Mutating a nanobody against FtsH, trial by trial

The target is the ATP-dependent zinc metalloprotease FtsH from Planctomycetota, and the binder is a nanobody. Every structure here is a computed model, and every verdict on binding is a prediction drawn from the modelled interface, not a measurement. Residues are numbered sequentially along each chain.

Target sequence: MHDDETLTAYHEAGHAVVGYVLGGEIESVGLYGEADDWLPERFGDCHVNWGRVDAGCDWQVQREVLTILAGPVAEMIYRGEKLHPATFAPWQHDWAWAWQRSESLIPDPRRRTRLLEAIVVWLHHHLSDDLCWAAIAAVSDELLAHEYLDAEQLAETLSFWIRT
Starting nanobody, the first current lead: EVQLVESGGGLVQAGGSLRLSCAASGFTSNDYWMTWYRQAPGKEREWVAAIDPFGVPSYADSVKGRFTISRDNSKNTVYLQMNSLKPEDTAVYYCNVLDLSRLHNVKDYWGQGTQVTVSS

A model of the two together, with the target as the first chain:
């Protein structure tokens, strides 16, 4: 186990915790990756089932944007560094996804940037809470131990720390 | 104790306007997601509009362009301005608050509802 895998685990745990808090069922979280021909790469994913919702509805968009940005924020807290997600290369995909997803809510680019920045600050504050962080750390530890967690394993871990 | 009080419902002719209010008390922060739902007789409860902790509004397609949600954080009150009302808008309107002040213990609260009746 090395720092890149741990950073990825915390990143994915951020998605899982916030997705769960906002009413999603976390179907799976995984760490994947084989070294490719010229650079070793590790990646993860987190699959959230939001249930029967209109994917285009603005309310669902809001939940998804918060969940998307929770990955970079959890990693930011773990790193202990103040890095802007828009300019820090490892988080470019999350930022771009949140940017694209939130366009229907706020088409104006300046206002949308301010919103995403406000969400990052808000998430940093709330995920830094001892019990929220304990949930993220617990998911991260399980993910590092097993490299894949299914819905049952995730519900068991998350429900221990988070009441919904 | 958290309490939600809806007001502003009533009887109005088609094409008219009403303004609903949801006053929230007992919250310790502005970290709440306020949502309006409605339920017509014999139908399932339907999402109408929401406003998040950042003040970003959202709307169901059926009301977009006619309804406007806003919040006054100094009064912990959310408003739903309903214009160009149609008979299809007839329902009991419920305020829901999702309290996000503690993400490890998320709670939601419901108001009693306020009747909106739109006559043709």

Trial 1. Three mutations were made together: aspartate 52 to histidine and serine 58 to asparagine, both in CDR2, and valine 106 to methionine in CDR3. Asp52 hydrogen-bonded to the target's Gln62. Ser58 also hydrogen-bonded to Gln62 and lay against the target's Asp58, while Val106 paired backbone to backbone with the target's Arg163. The variant came out far behind in the prediction, so the current lead stayed. The model did not place it with confidence, which leaves no new contacts to read. One possible factor is the loss of Asp52's negative charge, but the three mutations cannot be separated.

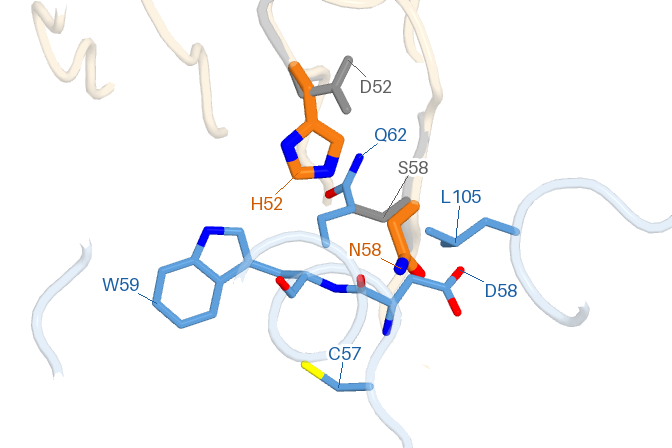
Serine 58 to asparagine and aspartate 52 to histidine, laid onto the earlier pose, with the old side chains gray, the new ones orange and target residues including Asp58, Trp59 and Gln62 blue. The close-ups each come from a single predicted structure, whose polar contacts are dashed; the description keeps to bonds found in a majority of the models.

Trial 2. Aspartate 31 to valine in CDR1 was combined with leucine 100 to asparagine and asparagine 105 to tyrosine in CDR3. Asp31 hydrogen-bonded to the target's Trp122 and His126, Leu100 rested on Trp122, and Asn105 made only slight contact with Arg163. In the prediction this triple variant came out far behind, and the lead was unchanged. Its pose was too uncertain to show what replaced those contacts. Valine's side chain cannot hydrogen-bond, so losing the polar contacts of Asp31 may have contributed.

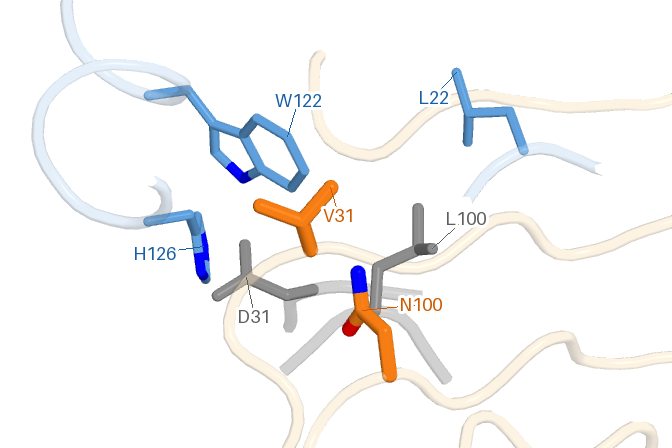
Leucine 100 to asparagine and aspartate 31 to valine, laid onto the earlier pose, near the target's Trp122 and His126.

Trial 3. Tryptophan 33 to phenylalanine in CDR1 was paired with serine 101 to aspartate in CDR3. Trp33 lay across the target's Trp59, Gln62, Arg63 and Leu66; Ser101 only grazed His126. Far behind is where the prediction put this pair, and the current lead was kept. No trustworthy pose emerged. Phenylalanine is aromatic but smaller than tryptophan, so it may have covered less of the target, though the change at Ser101 could also have mattered.

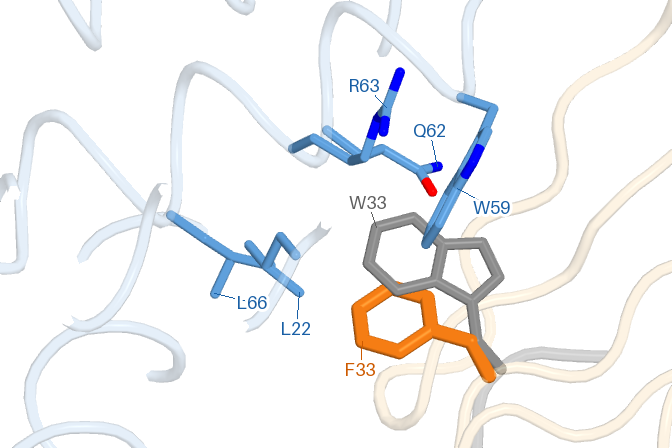
Tryptophan 33 to phenylalanine, with the target's Trp59, Gln62, Arg63 and Leu66 among the residues drawn.

Trial 4. Aspartate 52 to tyrosine in CDR2 was made with leucine 103 to tyrosine in CDR3. Asp52 held its hydrogen bond to Gln62, and Leu103 sat against the target's Val21, Trp122 and His126. The double variant came out far behind in the prediction and was not carried forward. Again the modelled placement was unreliable. Tyrosine is larger than leucine and carries a polar hydroxyl, which may have suited that mostly greasy contact poorly; the loss of charge at position 52 is an equally open explanation.

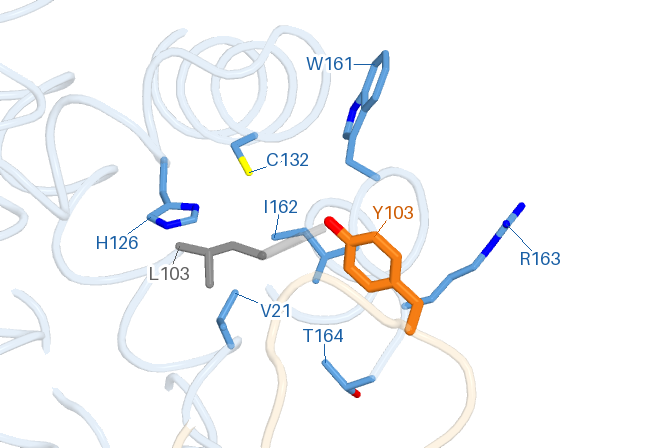
Leucine 103 to tyrosine, laid onto the earlier pose, near target residues including Val21, His126 and Trp161.

Trial 5. Aspartate 31 to isoleucine in CDR1 was joined by leucine 103 to threonine in CDR3. The old residues met on neighbouring ground: Asp31 hydrogen-bonded to Trp122 and His126, and Leu103 touched both of these and Val21. The prediction placed the variant far behind, leaving the lead as it was. No dependable contacts could be read from the new model. Isoleucine, like valine before it, has no side-chain group to hydrogen-bond, which may be part of the reason.

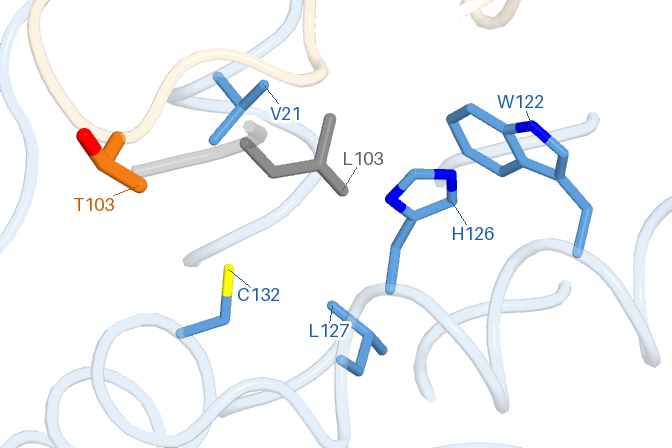
Leucine 103 to threonine, laid onto the earlier pose, with Val21, Trp122 and His126 among the target residues drawn.

Trial 6. A single mutation was tested, threonine 35 to methionine in CDR1. Thr35 had no steady contact with the target. Even so, the variant came out far behind in the prediction, and the current lead held its place. Met35 did gain a contact, resting against the target's Trp59, so the contacts alone do not explain the loss. Methionine is longer than threonine, and its extra bulk may have disturbed the surroundings.

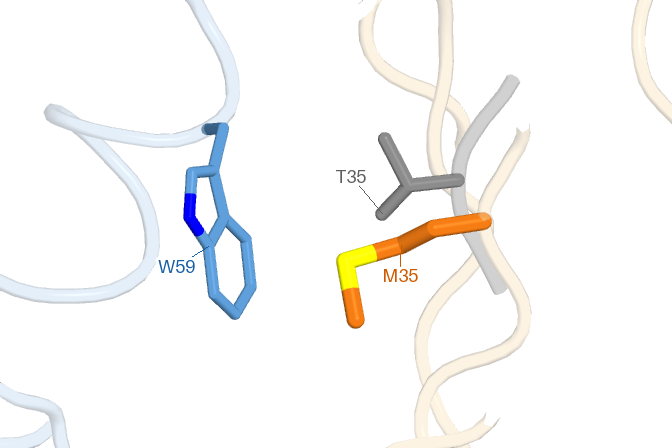
Threonine 35 to methionine, with the target's Trp59.

Trial 7. Two lysines went into CDR2: aspartate 52 to lysine and serine 58 to lysine. Asp52 hydrogen-bonded to Gln62, as did Ser58, which also touched the target's Asp58. This pair too came out far behind in the prediction, and neither mutation was kept. The pose was not settled enough to show new contacts. A lysine near the target's Asp58 might be expected to attract it, yet any such gain did not rescue the variant; reversing the charge at position 52 may have cost more.

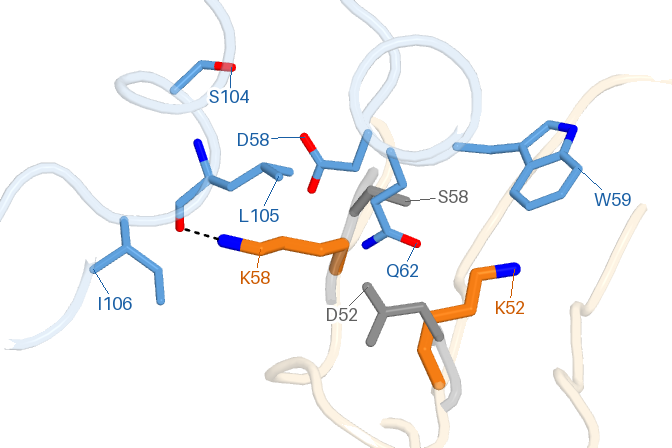
Serine 58 to lysine and aspartate 52 to lysine, with the target's Asp58, Trp59, Gln62 and Leu105 among the residues drawn.

Trial 8. In CDR2, phenylalanine 54 to tyrosine was combined with proline 57 to isoleucine. Phe54 lay among the target's Leu66, Leu115, Ala118, Ile119 and Trp122, whereas Pro57 had no steady target contact. Compared with the current lead, the variant came out far behind in the prediction and was dropped. The model gave no reliable view of the new side chains. Tyrosine adds a polar hydroxyl to an otherwise greasy contact, a plausible cost, although the change at Pro57 may have contributed.

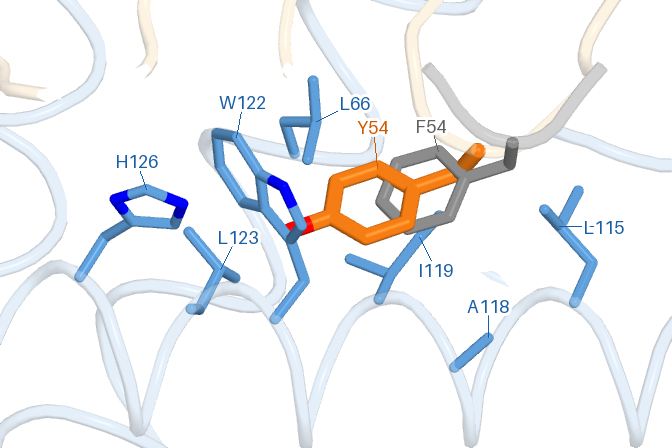
Phenylalanine 54 to tyrosine, laid onto the earlier pose, among target residues including Leu66, Leu115, Ile119 and Trp122.

Trial 9. Three CDR2 mutations came together: aspartate 52 to asparagine, phenylalanine 54 to tyrosine and valine 56 to methionine. Asp52 hydrogen-bonded to Gln62 and Phe54 filled its greasy contact, while Val56 touched Leu115 and hydrogen-bonded to Gln62 through its own backbone. Once more the prediction set the variant far behind, and the lead did not change. Its uncertain pose hides which contact failed. The tyrosine's added polarity is again a possible cause, but not one this trial isolates.

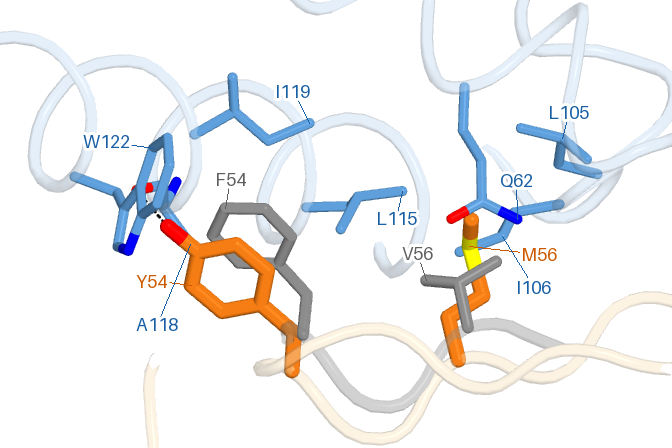
Phenylalanine 54 to tyrosine and valine 56 to methionine, with Gln62, Leu115, Ile119 and Trp122 among the target residues drawn.

Trial 10. Aspartate 52 to asparagine in CDR2 was tried with valine 106 to proline in CDR3. Asp52 had its hydrogen bond to Gln62, and Val106 its backbone pairing with Arg163. The variant came out far behind in the prediction, so both original residues remained. No firm pose was available for comparison. Proline restricts the backbone and lacks the backbone hydrogen other residues have, so it may have upset the pairing with Arg163.

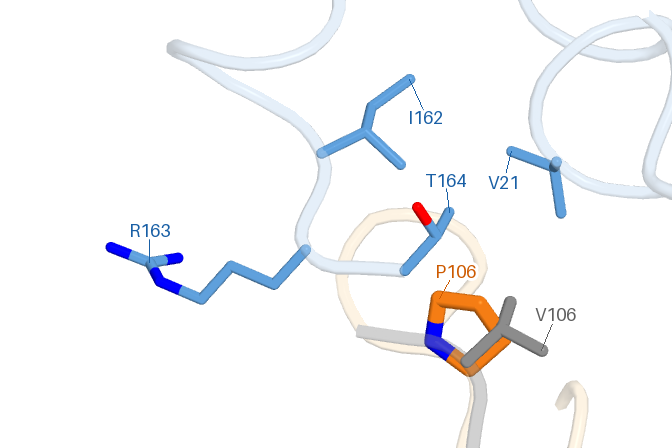
Valine 106 to proline, with the target's Val21, Ile162, Arg163 and Thr164.

Trial 11. Valine 106 to phenylalanine in CDR3 was tested by itself. As before, Val106's contact was the backbone pairing with Arg163. The prediction had the variant far behind, and the lead stood. Here the loss belongs to this one mutation, even though the model could not show its contacts confidently. Phenylalanine is much bulkier than valine and may not have fitted beside the target while the backbone pairing was kept.

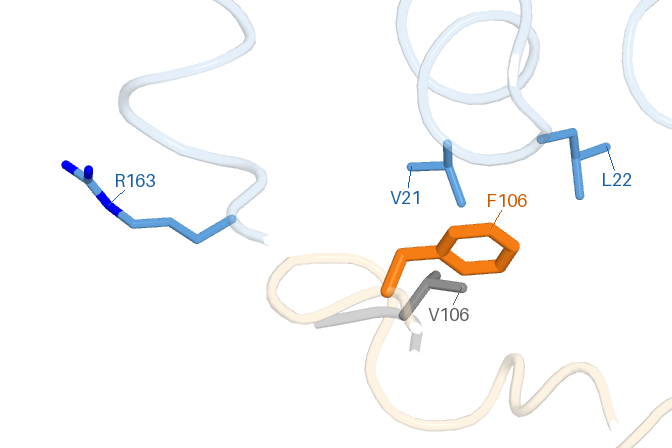
Valine 106 to phenylalanine, with the target's Val21, Leu22 and Arg163.

Trial 12. Methionine 34 to alanine in CDR1 was combined with asparagine 105 to aspartate in CDR3. Met34 had no steady target contact, and Asn105 made only slight contact with Arg163. This variant came out ahead in the prediction and became the current lead, carrying both mutations forward. Asp105 now formed a salt bridge with Arg163, while Ala34 still touched nothing on the target. Opposite charges are a likely reason for the gain, but the contribution of Ala34 is unknown.

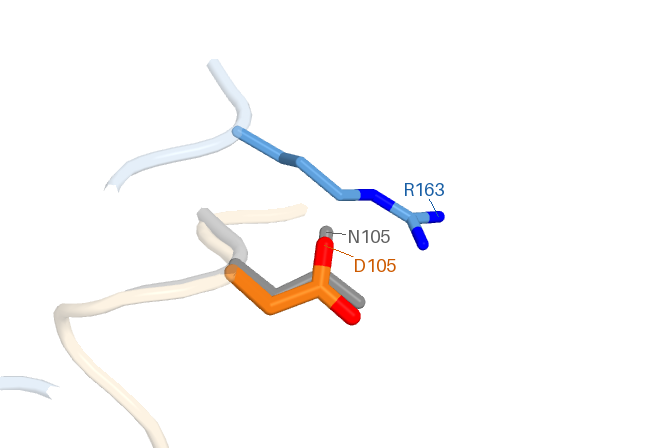
Asparagine 105 to aspartate, with the target's Arg163.

Trial 13. On the new lead, tryptophan 33 to phenylalanine in CDR1 was paired with histidine 104 to arginine in CDR3. Trp33 covered Trp59, Gln62, Arg63 and Leu66; His104 touched the target's Leu131 and paired with Arg163 through its backbone. The variant came out far behind in the prediction and was set aside. Its placement was not reliable enough to reveal new contacts. Arginine brings another positive charge near Arg163, which may have been unfavourable, but the smaller ring at position 33 is also a candidate.

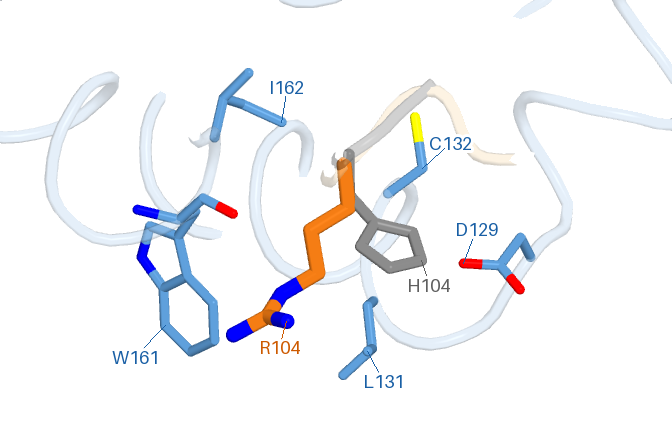
Histidine 104 to arginine, with target residues including Asp129, Leu131 and Trp161.

Trial 14. Tryptophan 33 to tyrosine in CDR1 was made with leucine 103 to tyrosine in CDR3. The old Trp33 rested on Trp59, Gln62, Arg63 and Leu66, and the old Leu103 on Val21, Trp122 and His126. The two designs came out about level in the prediction, and the current lead was retained. The modelled pose, however, was different: Tyr33 hydrogen-bonded to the target's Trp95 and touched Trp99 and Thr113, while Tyr103 met Lys82, His84, Val120 and Val121. The result therefore says little about how either tyrosine would suit the original site.

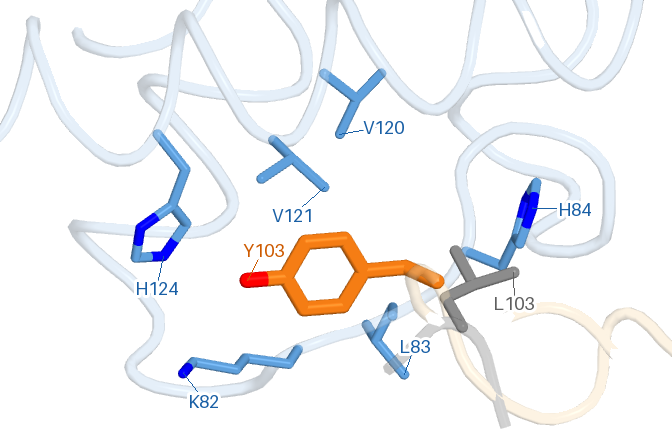
Leucine 103 to tyrosine, with the old binder laid onto the new pose, near the target's Lys82, His84, Val120 and Val121.

Trial 15. Proline 57 to alanine and serine 58 to aspartate in CDR2 were joined by leucine 98 to glutamate in CDR3. Pro57 and Leu98 had no steady target contacts; Ser58 lay against the target's Asp58. The variant came out ahead in the prediction and became the current lead, with all three mutations kept. Glu98 formed a salt bridge with the target's Arg63, the binder's Asp58 lightly touched Leu105, and the unchanged Val56 also gained contact with Leu105. The new charge pair probably helped, though the trial does not isolate it.

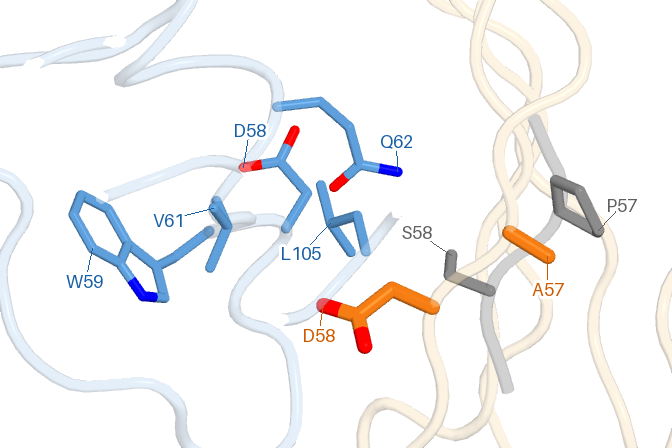
Serine 58 to aspartate and proline 57 to alanine, with the target's Asp58, Trp59, Gln62 and Leu105 among the residues drawn.

Trial 16. Glycine 55 to aspartate, in CDR2, was tested alone. Gly55 had no steady contact with the target. The variant came out ahead in the prediction, so the mutation was kept. Asp55 made no steady target contact either, but the binder's nearby Asp58 now rested against Trp59. A small shift within the loop might account for this; the contacts do not settle the matter.

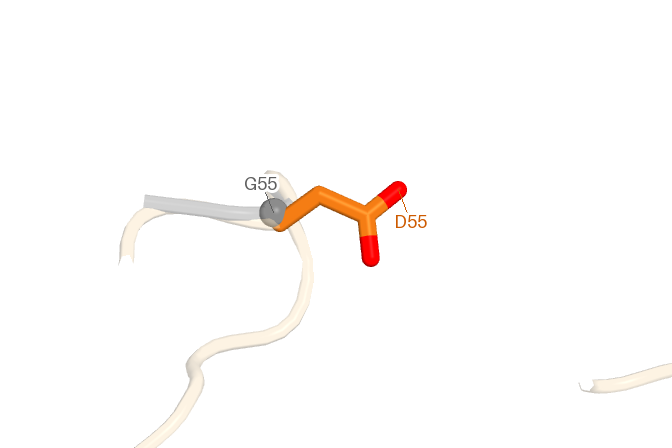
Glycine 55 to aspartate, with no target residue close enough to be drawn.

The best design overall is the lead after Trial 16, combining Ala34, Asp55, Ala57, Asp58, Glu98 and Asp105. It came out far ahead of the starting nanobody in the prediction, with a confidently modelled interface. Whether it really binds is unknown.

Best predicted design: EVQLVESGGGLVQAGGSLRLSCAASGFTSNDYWATWYRQAPGKEREWVAAIDPFDVADYADSVKGRFTISRDNSKNTVYLQMNSLKPEDTAVYYCNVEDLSRLHDVKDYWGQGTQVTVSS

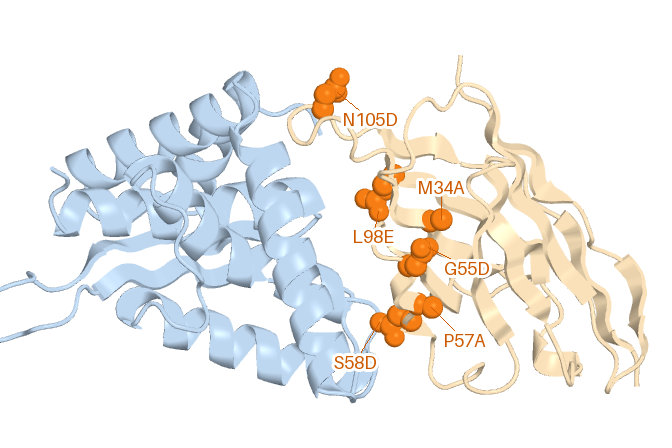
The whole final complex, with the target pale blue, the binder pale orange and the side chains that differ from the start shown as orange spheres.

What this target wants from a binder

The predictions favor a greasy centre with well-placed charges around it. Phe54 supplies the centre, against Leu66, Leu115, Ala118, Ile119 and Trp122; tyrosine there fell far behind twice, always with other mutations. Leu100 and Leu103 add greasy contact near Trp122, and Trp33 lies broadly over Gln62 and Arg63. Replacements at these positions never came out ahead, but none was tested alone, and the level result with two tyrosines used another pose.

Asp31, facing Trp122 and His126, and Asp52, facing Gln62, appear worth keeping as acids. Every substitute fell far behind, again always in company. Around Arg63 and Arg163, the predictions favor the acids Glu98 and Asp105, whose salt bridges appeared in variants that came out ahead. Asp58 and Asp55 also belong to the best design, though Asp55 has no direct contact to explain its benefit.

The clearest warnings come from single mutations: avoid phenylalanine at position 106, where valine's backbone pairs with Arg163, and methionine at position 35, even though it gains a contact. More contact is not always a better predicted binder.